Side-chain swaps in a nanobody against an ANTAR domain-containing protein

The target is an ANTAR domain-containing protein from Mycobacteriaceae: MFHRSAGGRMRAEGVPPLDGRRALDLAEGILIGLRRCSVQQAFDELVTVARRHKVTVLAVASALVELATDAPAVPGHGLEVRAAVQVEWGQLLRSGGVPRLAAG

The starting nanobody, numbered sequentially along its chain, is: EVQLLESGGGLVQPGGSLRLSCAASGRTSDIVIGAWFRQAPGKERELVSEIGISSATKYADSVKGRFTISRDNSKNTLYLQMNSLKPEDTAVYYCNALTLHNFTLTDYWGQGTLVTVSS

All structures and binding effects here are computed predictions, not experimental measurements.

The first mutant carries Leu105Ile in CDR3 and scores far below its parent, the starting nanobody. Leu105 rests against the target's Ala50, Arg51 and Val57, whereas the mutant cannot be placed reliably on the target. Isoleucine is just as large and hydrophobic but branches closer to the backbone, so shape probably matters here.

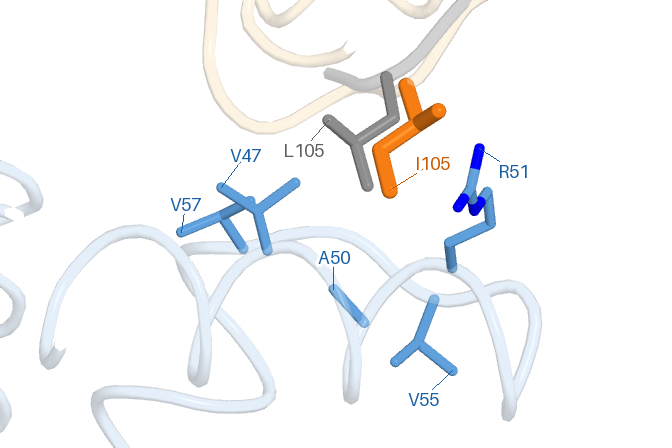
Leu105Ile laid onto the parent's pose, with the old side chain gray, the new one orange, and target residues including Ala50, Arg51 and Val57 blue. Here and below, any dashes link polar atoms that lie close in one sampled model; a bond that most other predictions lack is treated as absent in the text.

Ser54Asp, in CDR2, also scores far below the parent. The serine lies against Gln40 and Gln41 of a target helix and hydrogen-bonds to its Asp44 through both backbone and side chain. With aspartate, no dependable binding mode emerges, plausibly because a hydrogen-bond donor has become a negative charge beside another one.

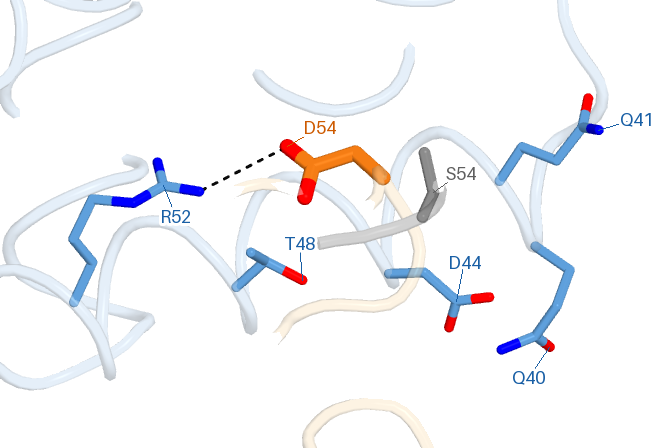
Ser54Asp with the target's Gln40, Gln41 and Asp44.

The CDR3 swap Phe103Ser drops the score far below the parent's. Phe103 touches the target's Gly20 and Leu58, and its backbone hydrogen-bonds to that of target Val57. The mutant's placement is uncertain. Serine could in principle make the same backbone bond, which suggests that the ring's nonpolar surface is what is missed.

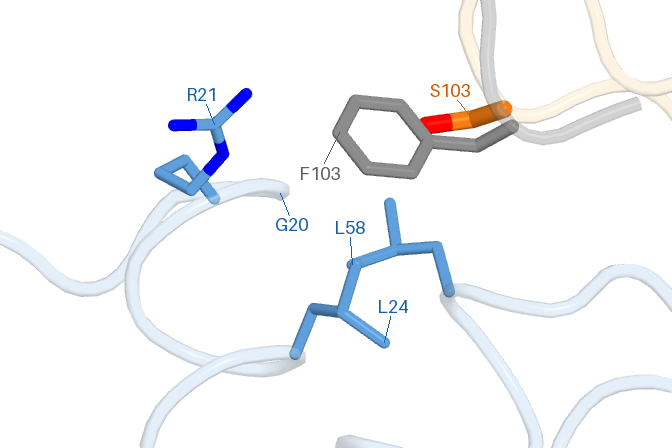
Phe103Ser with the target's Gly20, Arg21, Leu24 and Leu58.

With Leu105Tyr, the mutant again scores far below the parent. Leucine's fit against the target's Ala50, Arg51 and Val57 gives way to a complex too uncertain to interpret. A long, rigid ring with a polar tip may be more than this spot can accommodate.

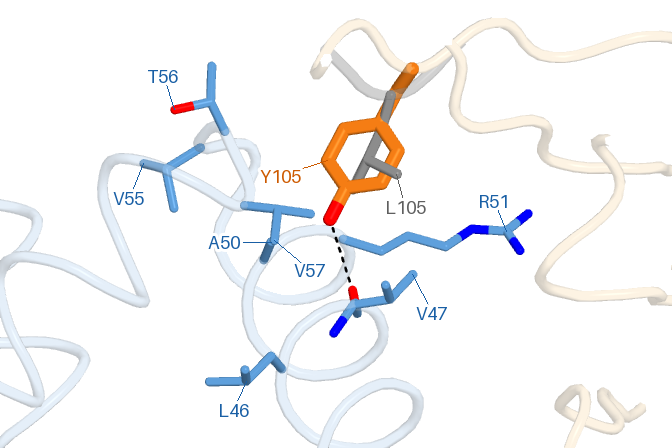
Leu105Tyr among the target's Val47, Ala50, Arg51 and Val57.

Phe103Trp scores above the parent and is carried forward. Tryptophan keeps phenylalanine's contacts with the target's Gly20 and Leu58 and the backbone bond to Val57. As the nanobody shifts position, it also packs against the target's Arg21, Leu24 and Val57. The broader indole ring likely helps by covering more of the surface between the target's helix and loop.

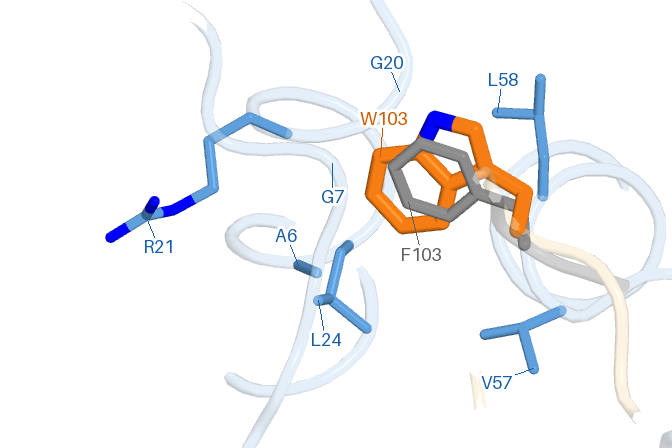
Phe103Trp with the target's Gly20, Arg21, Leu24, Val57 and Leu58.

Made on this new parent, Thr28Ile in CDR1 scores below it. Neither threonine nor isoleucine touches the target consistently. The nanobody sits differently, but the contacts do not explain the loss.

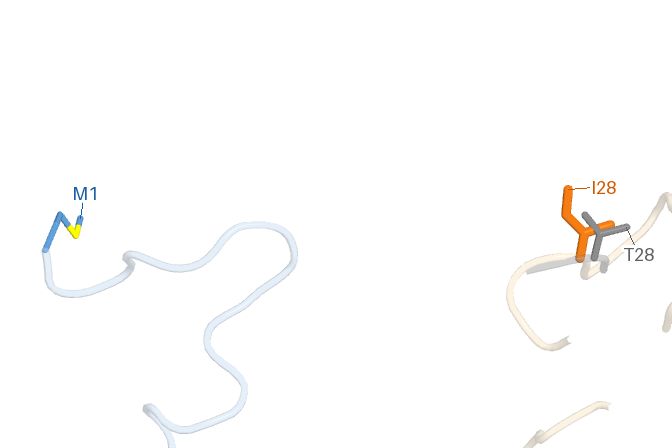
Thr28Ile with the target's Met1.

The Ser54Asn mutant scores far below the parent. Serine's hydrogen bonds to target Asp44 are replaced by no convincing arrangement of the two proteins. Asparagine is neutral and can donate hydrogen bonds, so charge repulsion cannot be the whole story at this position. Serine's small size and the placement of its hydroxyl probably count too.

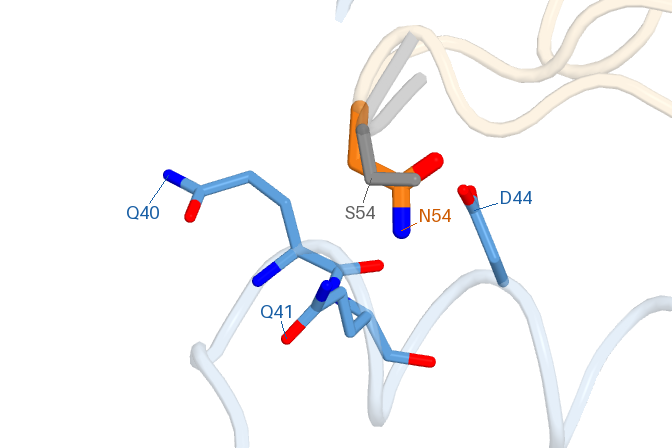
Ser54Asn laid onto the parent's pose, with the target's Gln40, Gln41 and Asp44.

Ser54Leu likewise puts the score far below the parent's. Leucine has no hydroxyl to offer target Asp44, brings bulk where serine meets the target's Gln40 and Gln41, and yields no trustworthy complex. Acidic, neutral polar and hydrophobic replacements all fare badly, and all are larger than serine, pointing to a snug polar site.

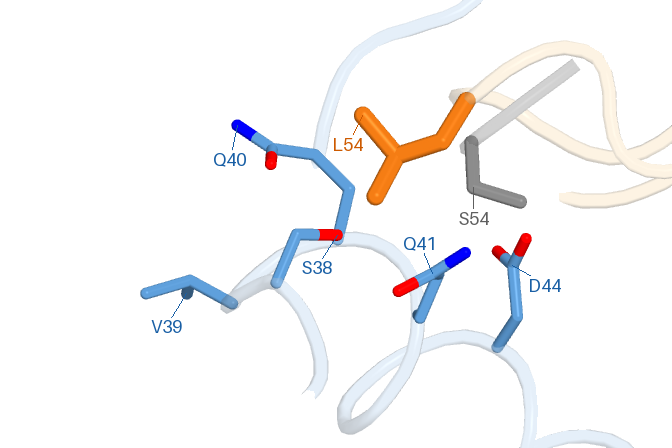
Ser54Leu laid onto the parent's pose, with the target's Gln40, Gln41 and Asp44.

Back in CDR3, Leu105Met scores below the parent. Here the parent's leucine touches the target's Val47, Ala50, Arg51 and Val57, while methionine retains only Ala50 and Val57. The binder's Val32 also loses target Val47, and its Trp103 loses both packing and backbone bonding with target Val57. A flexible, unbranched chain seems less able to keep the surrounding interface seated.

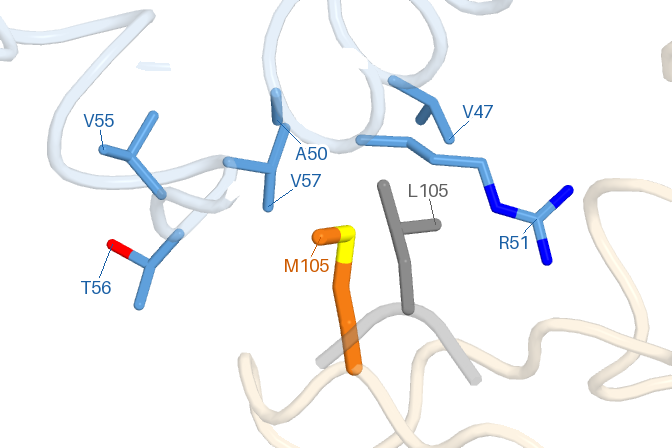
Leu105Met among the target's Val47, Ala50, Arg51 and Val57.

The CDR1 swap Ser29Ile gives a score below the parent's. This position makes no lasting contact with the target before or after. The binding orientation changes, but no direct interaction accounts for the decline.

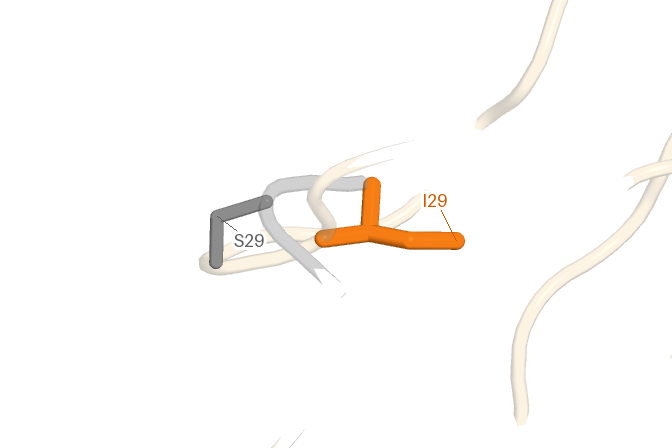
Ser29Ile with the parent laid onto the mutant's pose and no target residue near enough to draw.

Ile53Phe, in CDR2, scores above the parent and takes its place. Both residues lie against the target's Gln40 and Phe43 and make a backbone hydrogen bond to its Asp44. The nanobody repositions, isoleucine's contacts with target His3 and Arg4 disappear, and binder Val32 leaves target Val47. An aromatic ring may suit the neighboring target Phe43, but with no new partner for it, the contacts leave the gain unexplained.

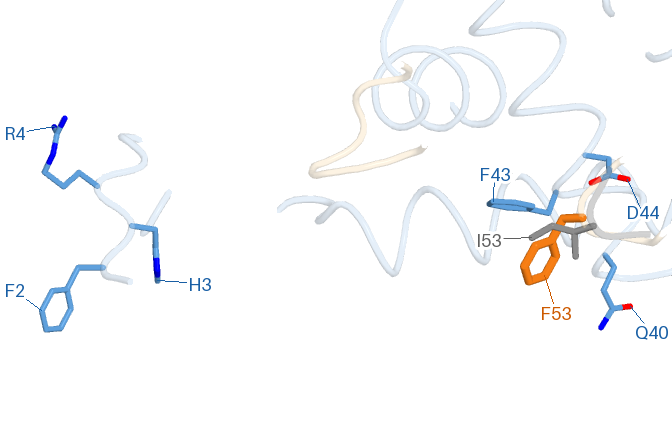
Ile53Phe with the target's His3, Arg4, Gln40, Phe43 and Asp44.

Next door, Gly52Leu lifts the score above the parent's and is also kept. Glycine only grazes target Asp44, whereas leucine packs against it. The added side chain may fill a gap or steady CDR2, since glycine leaves a backbone unusually flexible. The gain comes even though target Arg51 loses a hydrogen bond with binder Asn96 and a salt bridge with binder Asp107.

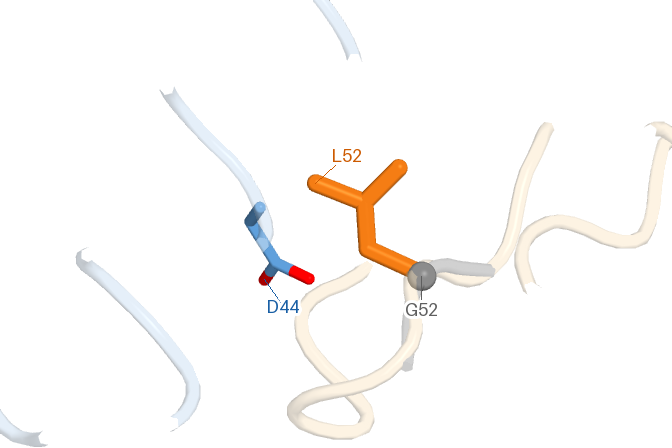
Gly52Leu beside the target's Asp44, with the parent laid onto the mutant's pose.

Leu105Glu scores far below this updated parent. Of leucine's target partners, Val47, Ala50, Arg51 and Val57, glutamate keeps only Val57, and binder Trp103 loses its packing and backbone bond with that same valine. No salt bridge from the glutamate to target Arg51 appears. A carboxylate is probably too costly to bury on this largely nonpolar patch.

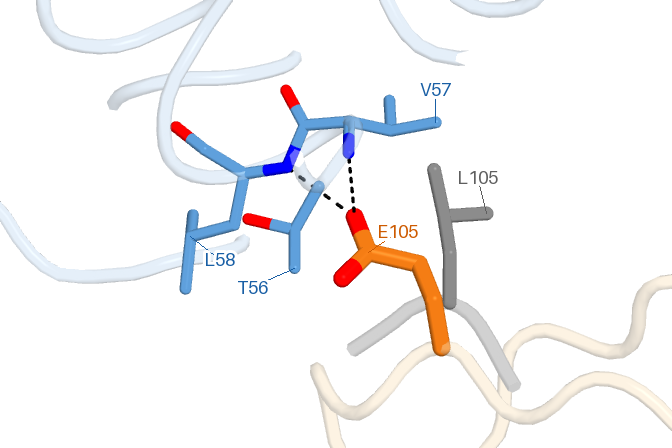
Leu105Glu near the target's Thr56, Val57 and Leu58, with the parent laid onto the mutant's pose.

The Phe53Val mutant scores about level with the parent, so phenylalanine stays. Valine preserves the contacts with the target's Gln40 and Phe43 and the backbone bond to Asp44. At least with binder Leu52 present, an aromatic ring seems unnecessary, which cautions against crediting the earlier gain to ring stacking.

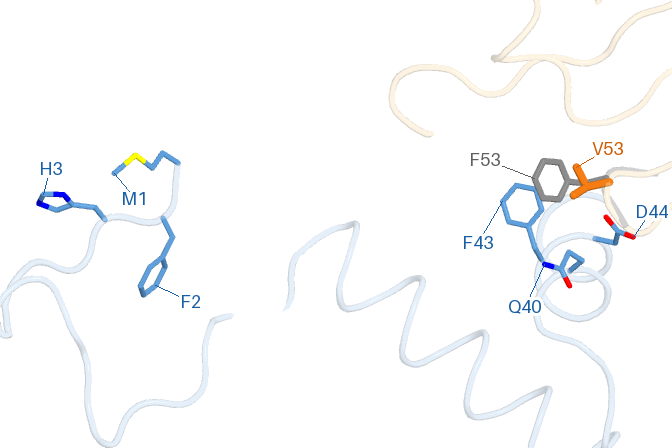
Phe53Val with the target's Gln40, Phe43 and Asp44.

Ala56Glu, also in CDR2, leaves the score essentially unchanged and is not adopted. Alanine just brushes target Asp44, and glutamate brings a like charge close to it. That carries no evident penalty, perhaps because a side chain at the rim of the interface can stay surrounded by water.

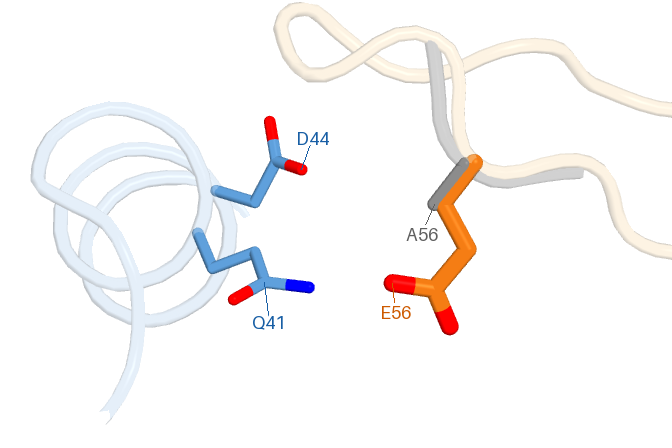
Ala56Glu with the target's Gln41 and Asp44.

With His101Arg in CDR3, the score roughly matches that of the parent, which is retained. Neither side chain holds a stable contact with the target, consistent with a position that contributes little despite its well-engaged neighbors.

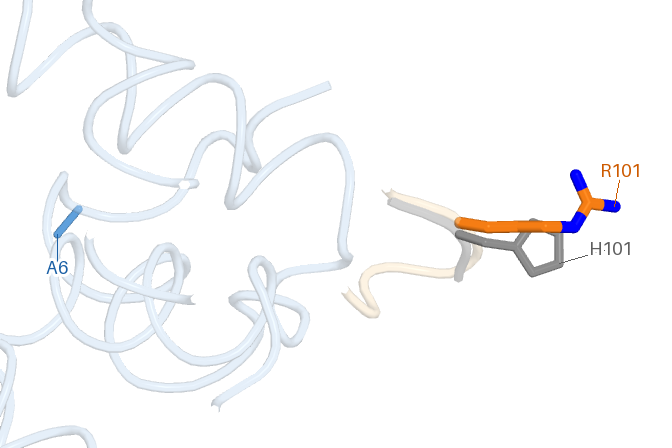
His101Arg with the target's Ala6.

Trp103Val scores far below the parent. Valine still reaches the target's Gly20 and Arg21 but gives up Leu24, Val57 and Leu58, along with the backbone bond to Val57. The nanobody moves, its Leu100 loses target Val57, and its Leu105 loses target Ala50 and Arg51. Together with the serine result, this suggests that a large ring here anchors much of CDR3.

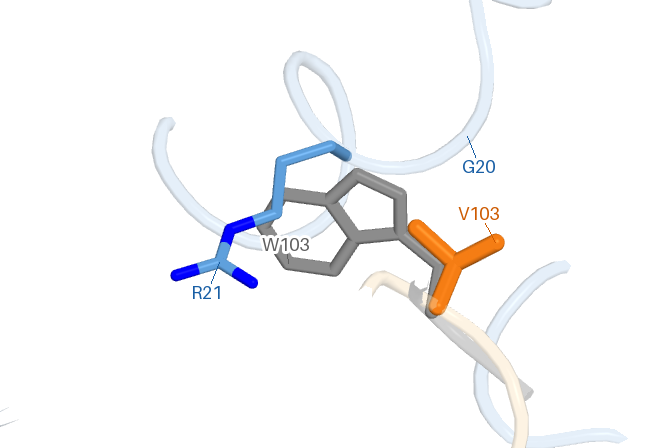
Trp103Val beside the target's Gly20 and Arg21, with the parent laid onto the mutant's pose.

The best design combines Gly52Leu, Ile53Phe and Phe103Trp. It scores far above the starting nanobody, and its interface is predicted with confidence.

Its sequence is: EVQLLESGGGLVQPGGSLRLSCAASGRTSDIVIGAWFRQAPGKERELVSEILFSSATKYADSVKGRFTISRDNSKNTLYLQMNSLKPEDTAVYYCNALTLHNWTLTDYWGQGTLVTVSS

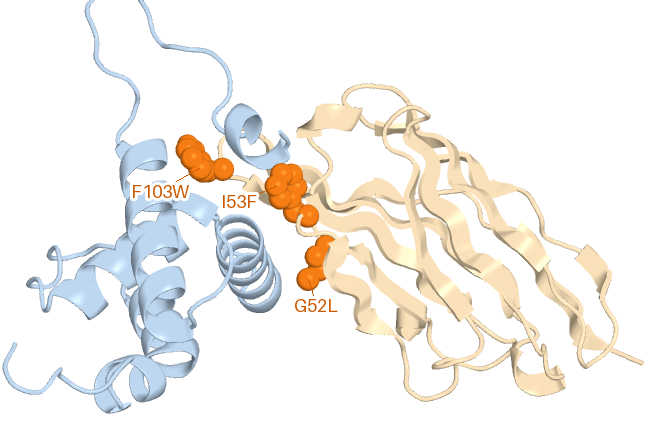
The whole final complex, with the target pale blue, the binder pale orange, and the side chains from Gly52Leu, Ile53Phe and Phe103Trp as orange spheres.

Against this target, the predictions favor a hydrophobic CDR3 gathered around target Val57. Binder position 103 does best with a large aromatic side chain, tryptophan ahead of phenylalanine, and position 105 prefers leucine to every alternative tried. In CDR2, they favor leucine over glycine at 52, phenylalanine or valine at 53, and serine at 54 to hydrogen-bond with target Asp44. The binder's Val32, Ile33, Leu98 and Leu100 add nonpolar contacts and its Glu50 forms a salt bridge with target Arg51, though no swap tests these.

The predictions argue against small side chains at binder position 103, larger ones at 54, and a changed shape or negative charge at 105. Isoleucine at 28 or 29 is also disfavored, while glutamate at 56 and arginine at 101 offer no predicted gain in binding.